# A minibinder for a RelE/ParE family toxin

The target is a type II toxin-antitoxin system RelE/ParE family toxin, or possibly one domain of it, from a Candidatus Woesearchaeota archaeon. Every structure and effect here is predicted, and none comes from a binding measurement.

Target: MYAVFRTEKFDKELIKQFSKEEQRRVENFEKKQLAENPHVGDPLGHMFFREKKVGGKRVYFLIYDDVRAVLMVAVSDKKAQQETIDEIKGRLEDYHEIVKESIKQHGEYGHP

Starting binder: MTESEIASELSARARRFFEERGLEFLPFASASLASGLPRRILGRVFPKDGDDDAPGVFIKVTVESRESAEEAFERALREAVARL

The two are predicted to dock like this:
């Protein structure tokens, strides 16, 4: 299974832009699709960078197969799609660092 | 409450807890409940009056079953202090 993380920005944008019903659809998408097999939605120039449409809006996520993780990074409406894609592409290395730190155990070892 | 509202509230409470104790907590990510992980906020902790160049420490605030958020904050505080 894949670990699913959200950036703080993603959470704030969901609260501002998505109804509670739409937010629950995103939660279900994370649980029923992304955690099991994240290779869904539409690729955005890279196979690891995808979008999923929700009620005419979009959620954007990055897939990290090497560590079996997904990072939810942004949302947009249709009008802001290209701008949002461009912003995400400009921060890909930063997002990778966030995922590495999110998976890593600080101060404790997680050995079975 | 939605998952986003819960995560934002927990981050705000954690930030306030550390600030009251002379530390700055800068959250950057959380584990989604879809992951099956304990509720977990990830961020960096810095001394508020420290050197601007000091790197701070990565701290994971994990609220385990049957514990309060304050118990998790206390545990995270002890880890931060030991590492700063």
């Amino acid at each position: 299974m894949y670990a699913v993380f959200r950036t703080e920005k993603f959470d704030k944008e969901l609260i501002k832009q998505f109804s509670k019903e739409e937010q629950r659809r995103v939660e279900n998408f994370e649980k029923k699709q992304l955690a099991e097999n994240p290779h869904v939605g539409d690729p955005l120039g890279h196979m690891f960078f995808r979008e999923k449409k929700v009620g005419g809006k979009r959620v954007y996520f990055l897939i990290y197969d090497d560590v079996r993780a997904v990072l939810m990074v942004a949302v947009s409406d249709k009008k802001a799609q290209q701008e949002t894609i461009d912003e995400i592409k400009g921060r890909l290395e930063d997002y990778h660092e966030i995922v590495k730190e999110s998976i890593k155990q600080h101060g404790e070892y997680g050995h079975p | 409450m939605t998952e986003s509202e819960i995560a934002s509230e927990l981050s705000a409470r954690a930030r306030r807890f550390f600030e009251e104790r002379g530390l700055e907590f800068l959250p950057f990510a959380s584990a989604s409940l879809a992951s099956g992980l304990p509720r977990r906020i990830l961020g960096r902790v810095f001394p508020k009056d420290g050197d601007d160049d000091a790197p701070g420490v990565f701290i994971k605030v994990t609220v385990e079953s049957r514990e309060s958020a304050e118990e998790a904050f206390e545990r995270a505080l002890r880890e931060a202090v030991a590492r700063l």

The 84-residue binder pairs its first strand with the target's backbone at V4, R6 and E8. The start of its first helix lies against target D11, I15 and E27, while binder F28, L42 and F58 meet target I98, S102 and E101, respectively. Each variant is compared with its parent, the best design so far.

## The binder's sheet

Binder L42, in strand 2, rests on target S102. Is binding lost with L42->F?

No, the prediction is a gain, and this variant becomes the parent. The pose shifts, and F42 touches target F5, S102 and H106. The larger ring probably bridges the target's strand and helix.

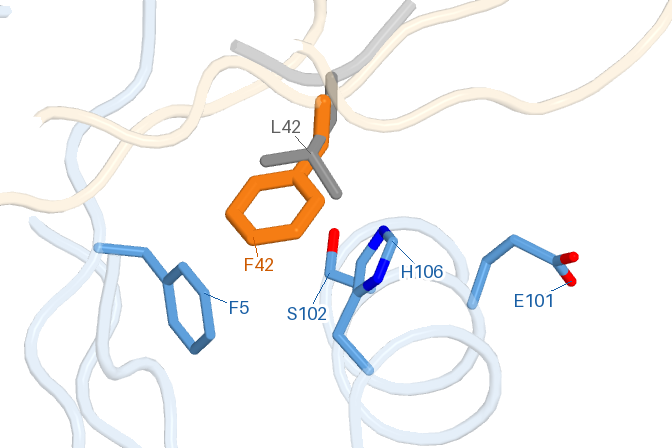
L42->F beside target F5, E101, S102 and H106, with the old side chain gray, the new one orange and target residues blue. Only one of the repeated predictions is pictured each time, with dashes for its possible hydrogen bonds; only those that persist from model to model count as bonds in the text.

Binder T2 touches target K20 and hydrogen-bonds to Q23, L33 grazes K31 and H111, and F42 sits as just described. With T2->S, L33->A and F42->P, does the binder hold on differently?

Yes, its predicted hold is far weaker, with no reliable pose. Proline removes the ring and may distort strand 2, though the other substitutions could contribute.

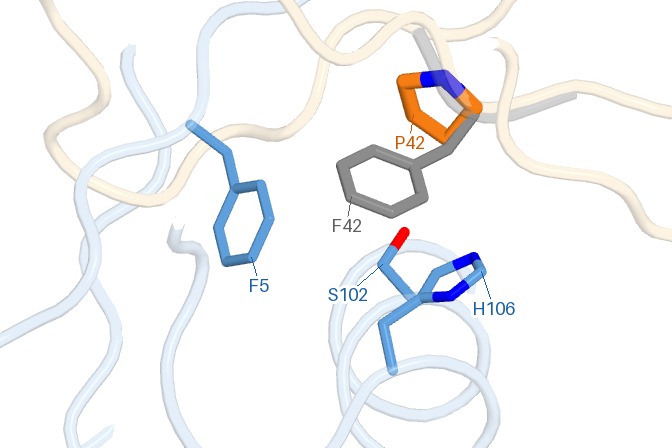
F42->P laid onto the parent's pose, near target F5, S102 and H106.

Binder A34 brushes target K31, and F58 lies against target E101, S102 and Q105. Is a colleague right that A34->M with F58->Y binds more poorly?

Yes, predicted binding falls. M34 finds no steady partner, Y58 keeps only E101, and binder E3 loses its salt bridge to target R6. Neither substitution can be singled out.

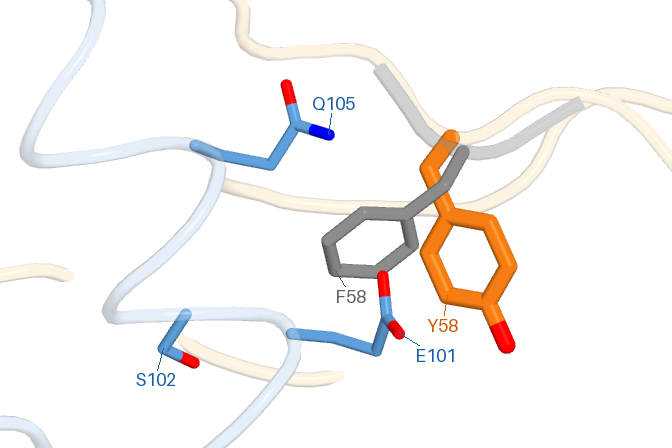
F58->Y near target E101, S102 and Q105.

## The strand pairing and the binder's N-terminus

Binder S30 pairs backbone to backbone with target R6. Does binding get worse or better with S30->T?

Much worse, the prediction says, and no dependable pose emerges. Threonine usually suits strands, so the result has no obvious explanation.

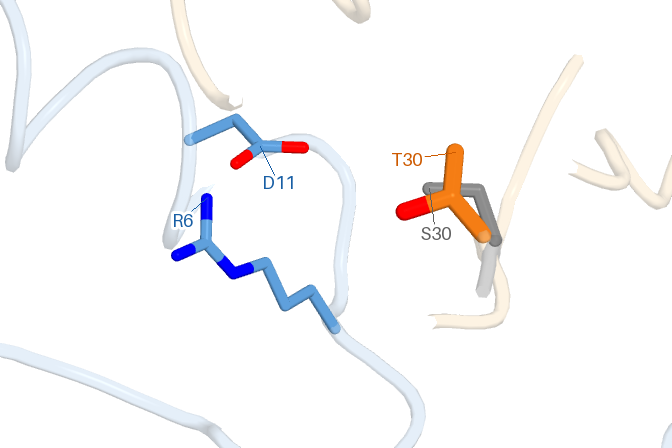
S30->T near target R6 and D11.

Binder M1 only grazes target R24, and S30 still pairs with target R6. What is the call on M1->E together with S30->T: keep, cut or indifferent?

Keep, since predicted binding improves, and both pass to the new parent. T30 preserves the pairing, and E1 makes a backbone hydrogen bond with R24, although binder E3 loses target R6. Given the result for S30->T alone, M1->E makes the difference here, perhaps because an acid suits the basic patch around target K20 and R24.

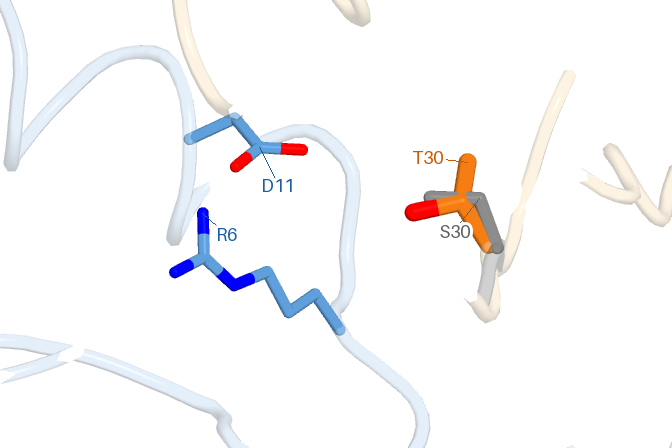
S30->T, in the variant with M1->E, near target R6 and D11.

Binder S4 hydrogen-bonds to target R6 and D11 and touches I15, while S32 and R75 have no steady contact. Is binding lost with S4->A, S32->A and R75->E?

No, it is predicted to improve, and all three carry forward. A4 gives up the hydrogen bonds and nestles against target D11, L14 and I15, while A32 and E75 make no lasting contact. A small, helix-favoring side chain plausibly suits this partly hydrophobic spot, but the credit cannot be divided.

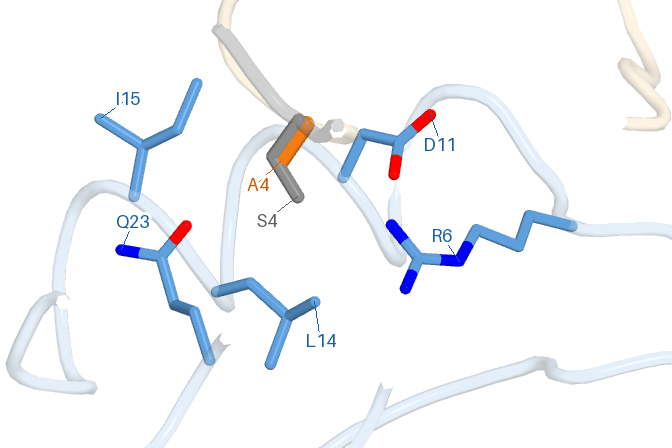
S4->A among target R6, D11, L14, I15 and Q23.

## The first helix, the strands and the loops

Binder F28 leans on target I98, while L37 and D52 have no steady partner. Do F28->W, L37->W and D52->E change the binder's hold?

Yes, the modelled hold weakens greatly. W28 still meets I98, and the other two remain unengaged, but binder R40 loses a hydrogen bond to target H106 and its contact with Y109. The effect may be indirect.

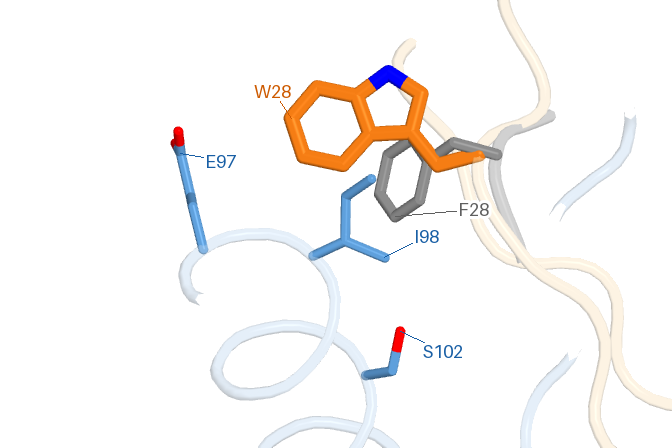
F28->W near target E97, I98 and S102.

Binder A4 sits against target D11, L14 and I15, S35 brushes K31, and K60 hydrogen-bonds to Q105. Is it true that A4->I, S35->E and K60->L together bind more poorly?

Yes, far more poorly in the prediction, which finds no trustworthy pose. Isoleucine may crowd alanine's niche, and leucine lacks lysine's hydrogen-bonding tip, but neither effect is isolated.

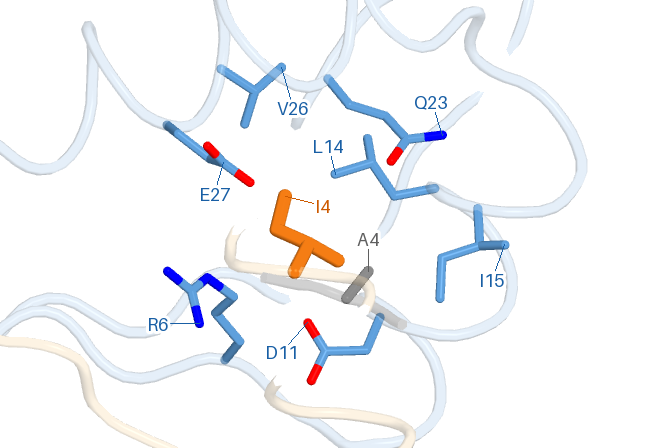
A4->I among target R6, D11, L14, I15, Q23, V26 and E27.

Binder L23 has no steady target contact, and F28 touches target I98. Is binding worse or better with L23->F and F28->W?

Much worse, by prediction. F23 gains no partner, W28 moves to target R91, and binder R40 lets go of target H106. Two enlarged side chains in strand 1 may disturb how the sheet sits.

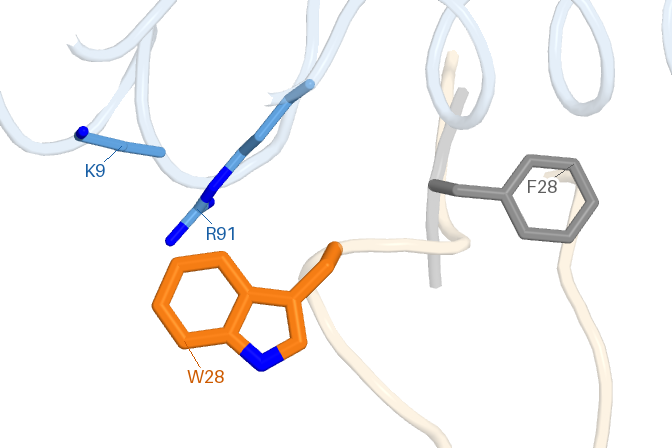
F28->W near target K9 and R91, with the parent laid onto the new pose.

Binder E3 makes a backbone hydrogen bond with target E27, A4 occupies its niche by target L14, and I59 grazes target Q105. Keep, cut or indifferent on E3->T, A4->P and I59->V?

Cut, as predicted binding drops sharply and the pose becomes uncertain. Changing neighboring residues may reshape the helix's first turn, though the cause is unresolved.

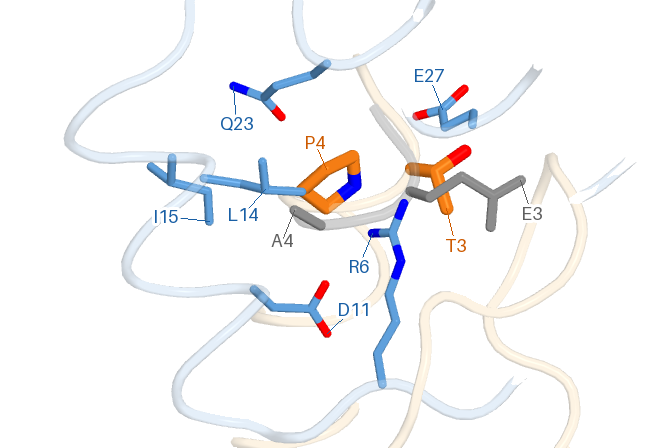
A4->P and E3->T laid onto the parent's pose, near target R6, D11, L14, I15, Q23 and E27.

Binder A31 and F42 both touch target F5, and F42 also reaches S102 and H106. Is binding lost with A31->E and F42->Q?

Yes, the computed decline is large. The pose shifts, Q42 keeps only S102, now with a hydrogen bond, and binder R40 loses target H106. E31 still touches F5, a ring that probably prefers nonpolar neighbors.

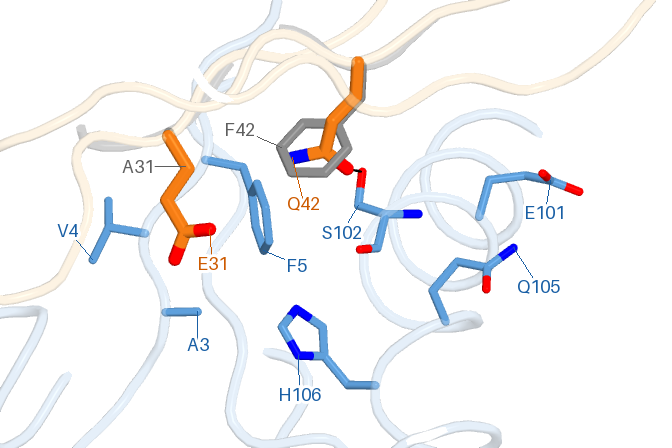
F42->Q and A31->E near target A3, V4, F5, E101, S102, Q105 and H106.

Binder S8 just brushes target K12 and I15. Does the binder hold on differently with S8->L?

Yes, the predicted hold is far weaker, even though L8 presses on target E8, D11, K12 and I15. A bulky hydrophobic group probably fits badly among these mostly charged residues, so more contact need not help.

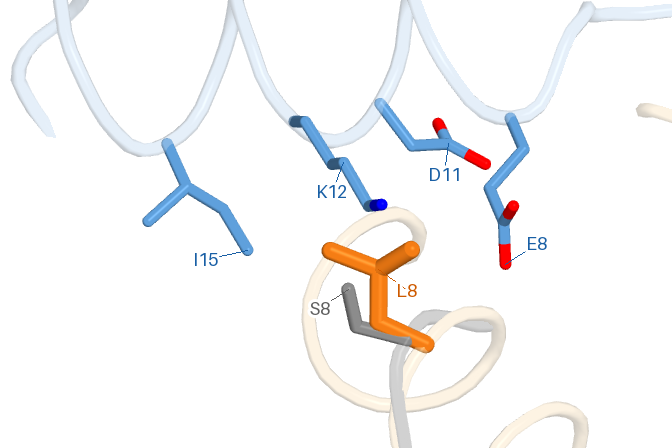
S8->L among target E8, D11, K12 and I15.

## The target's C-terminal helix and the binder's first residues

Binder F28 rests on target I98. Is a colleague right that F28->W alone binds more poorly?

No, predicted binding is comparable, and the parent stays. W28 touches target E97 as well as I98, and binder R44 gains a salt bridge to E97. The earlier declines with W28 therefore probably depended on the accompanying substitutions.

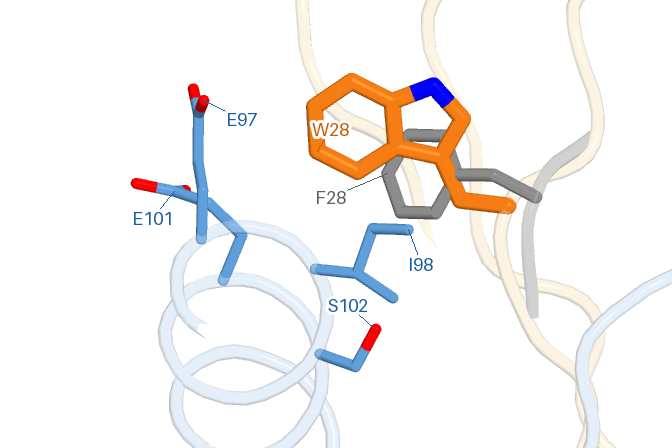
F28->W near target E97, I98, E101 and S102.

Binder F28 touches target I98, F42 spans target F5, S102 and H106, and K60 bonds to target Q105. Is binding worse or better with F28->N, F42->Y and K60->L?

The prediction is much worse, without a credible pose. All three contacts with this helix change chemistry at once, so any could be responsible.

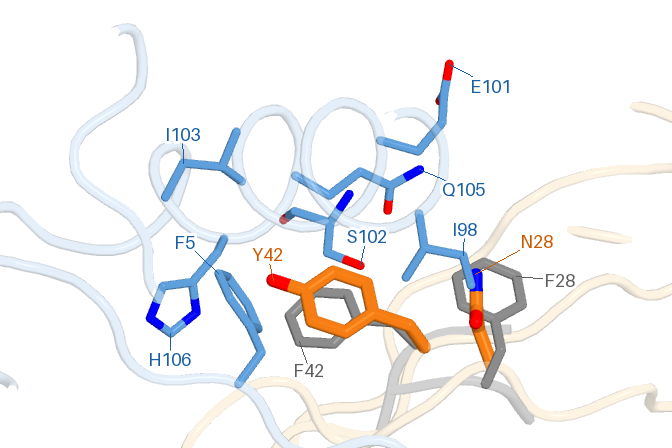
F42->Y and F28->N laid onto the parent's pose, near target F5, I98, E101, S102, I103, Q105 and H106.

Binder E5 touches target I15 and forms a salt bridge with K20, while F42 lies against target F5, S102 and H106. What is the call on E5->Y with F42->L?

Cut, because modelled binding worsens greatly and no clear pose remains. The variant removes an acid facing K20 and undoes L42->F, and both probably cost something.

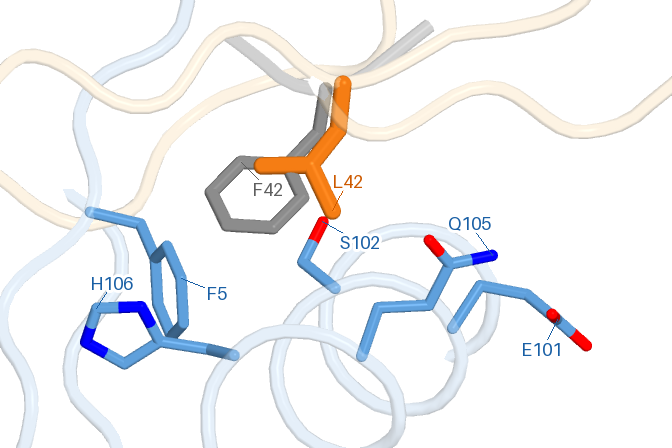
F42->L laid onto the parent's pose, near target F5, E101, S102, Q105 and H106.

Binder F58 touches target E101, S102 and Q105, with a backbone hydrogen bond to Q105. Is binding lost with F58->P?

No, a gain is predicted, making this the parent. P58 keeps only E101, which binder F28 now also reaches. Y58 likewise kept only E101 in a variant that fared worse, so these contacts do not explain the gain. Proline's compactness or rigidity may help.

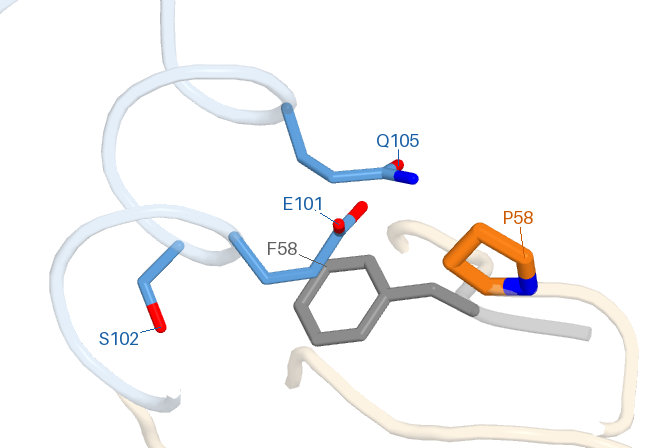
F58->P near target E101, S102 and Q105.

Binder E1 makes a backbone hydrogen bond with target R24. Does E1->D change the hold?

Not really, as predicted binding is about the same, and the parent stays. D1 only grazes target K20 and R24, suggesting that the negative charge matters more than that bond.

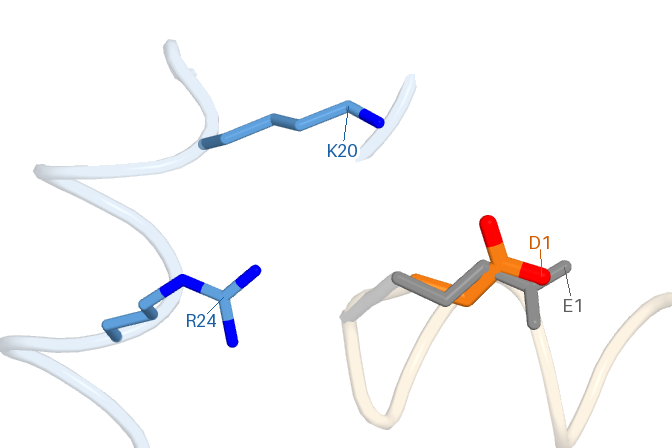
E1->D near target K20 and R24.

## The whole interface

The best design is the F58->P variant, which also carries M1->E, S4->A, S30->T, S32->A, L42->F and R75->E. It has a confidently modelled interface and is predicted to bind far better than the start.

Final binder: ETEAEIASELSARARRFFEERGLEFLPFATAALASGLPRRIFGRVFPKDGDDDAPGVPIKVTVESRESAEEAFEEALREAVARL

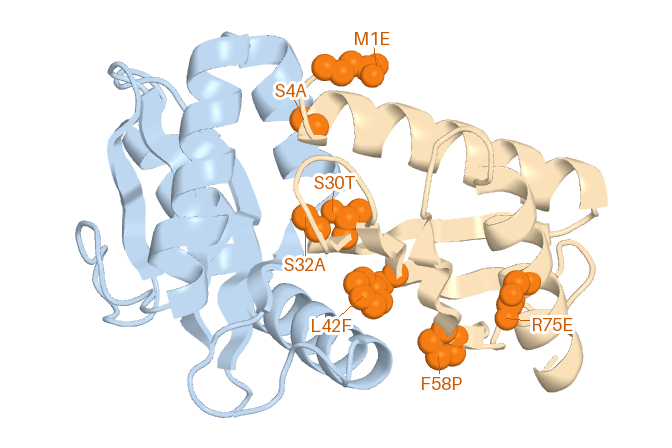
The final complex, with the target pale blue, the binder pale orange and side chains that differ from the start as orange spheres.

The predictions favor a binder strand paired with target R6, with contacts on either side. On one side, they favor acids at binder positions 1 and 5, near target R24 and K20, and a small alanine at 4 against target L14 and I15. On the other, they favor phenylalanine at 42 between target F5 and H106, an aromatic at 28 on target I98, and proline at 58 by target E101. Binder R40 and K60 supply hydrogen bonds to target H106 and Q105 and appear worth preserving.

The predictions disfavor leucine at binder position 8 and threonine at 30 without the acidic N-terminus. They also argue against replacing binder A4, F42 or K60 or putting a charge at 31, though those warnings come from variants with several substitutions.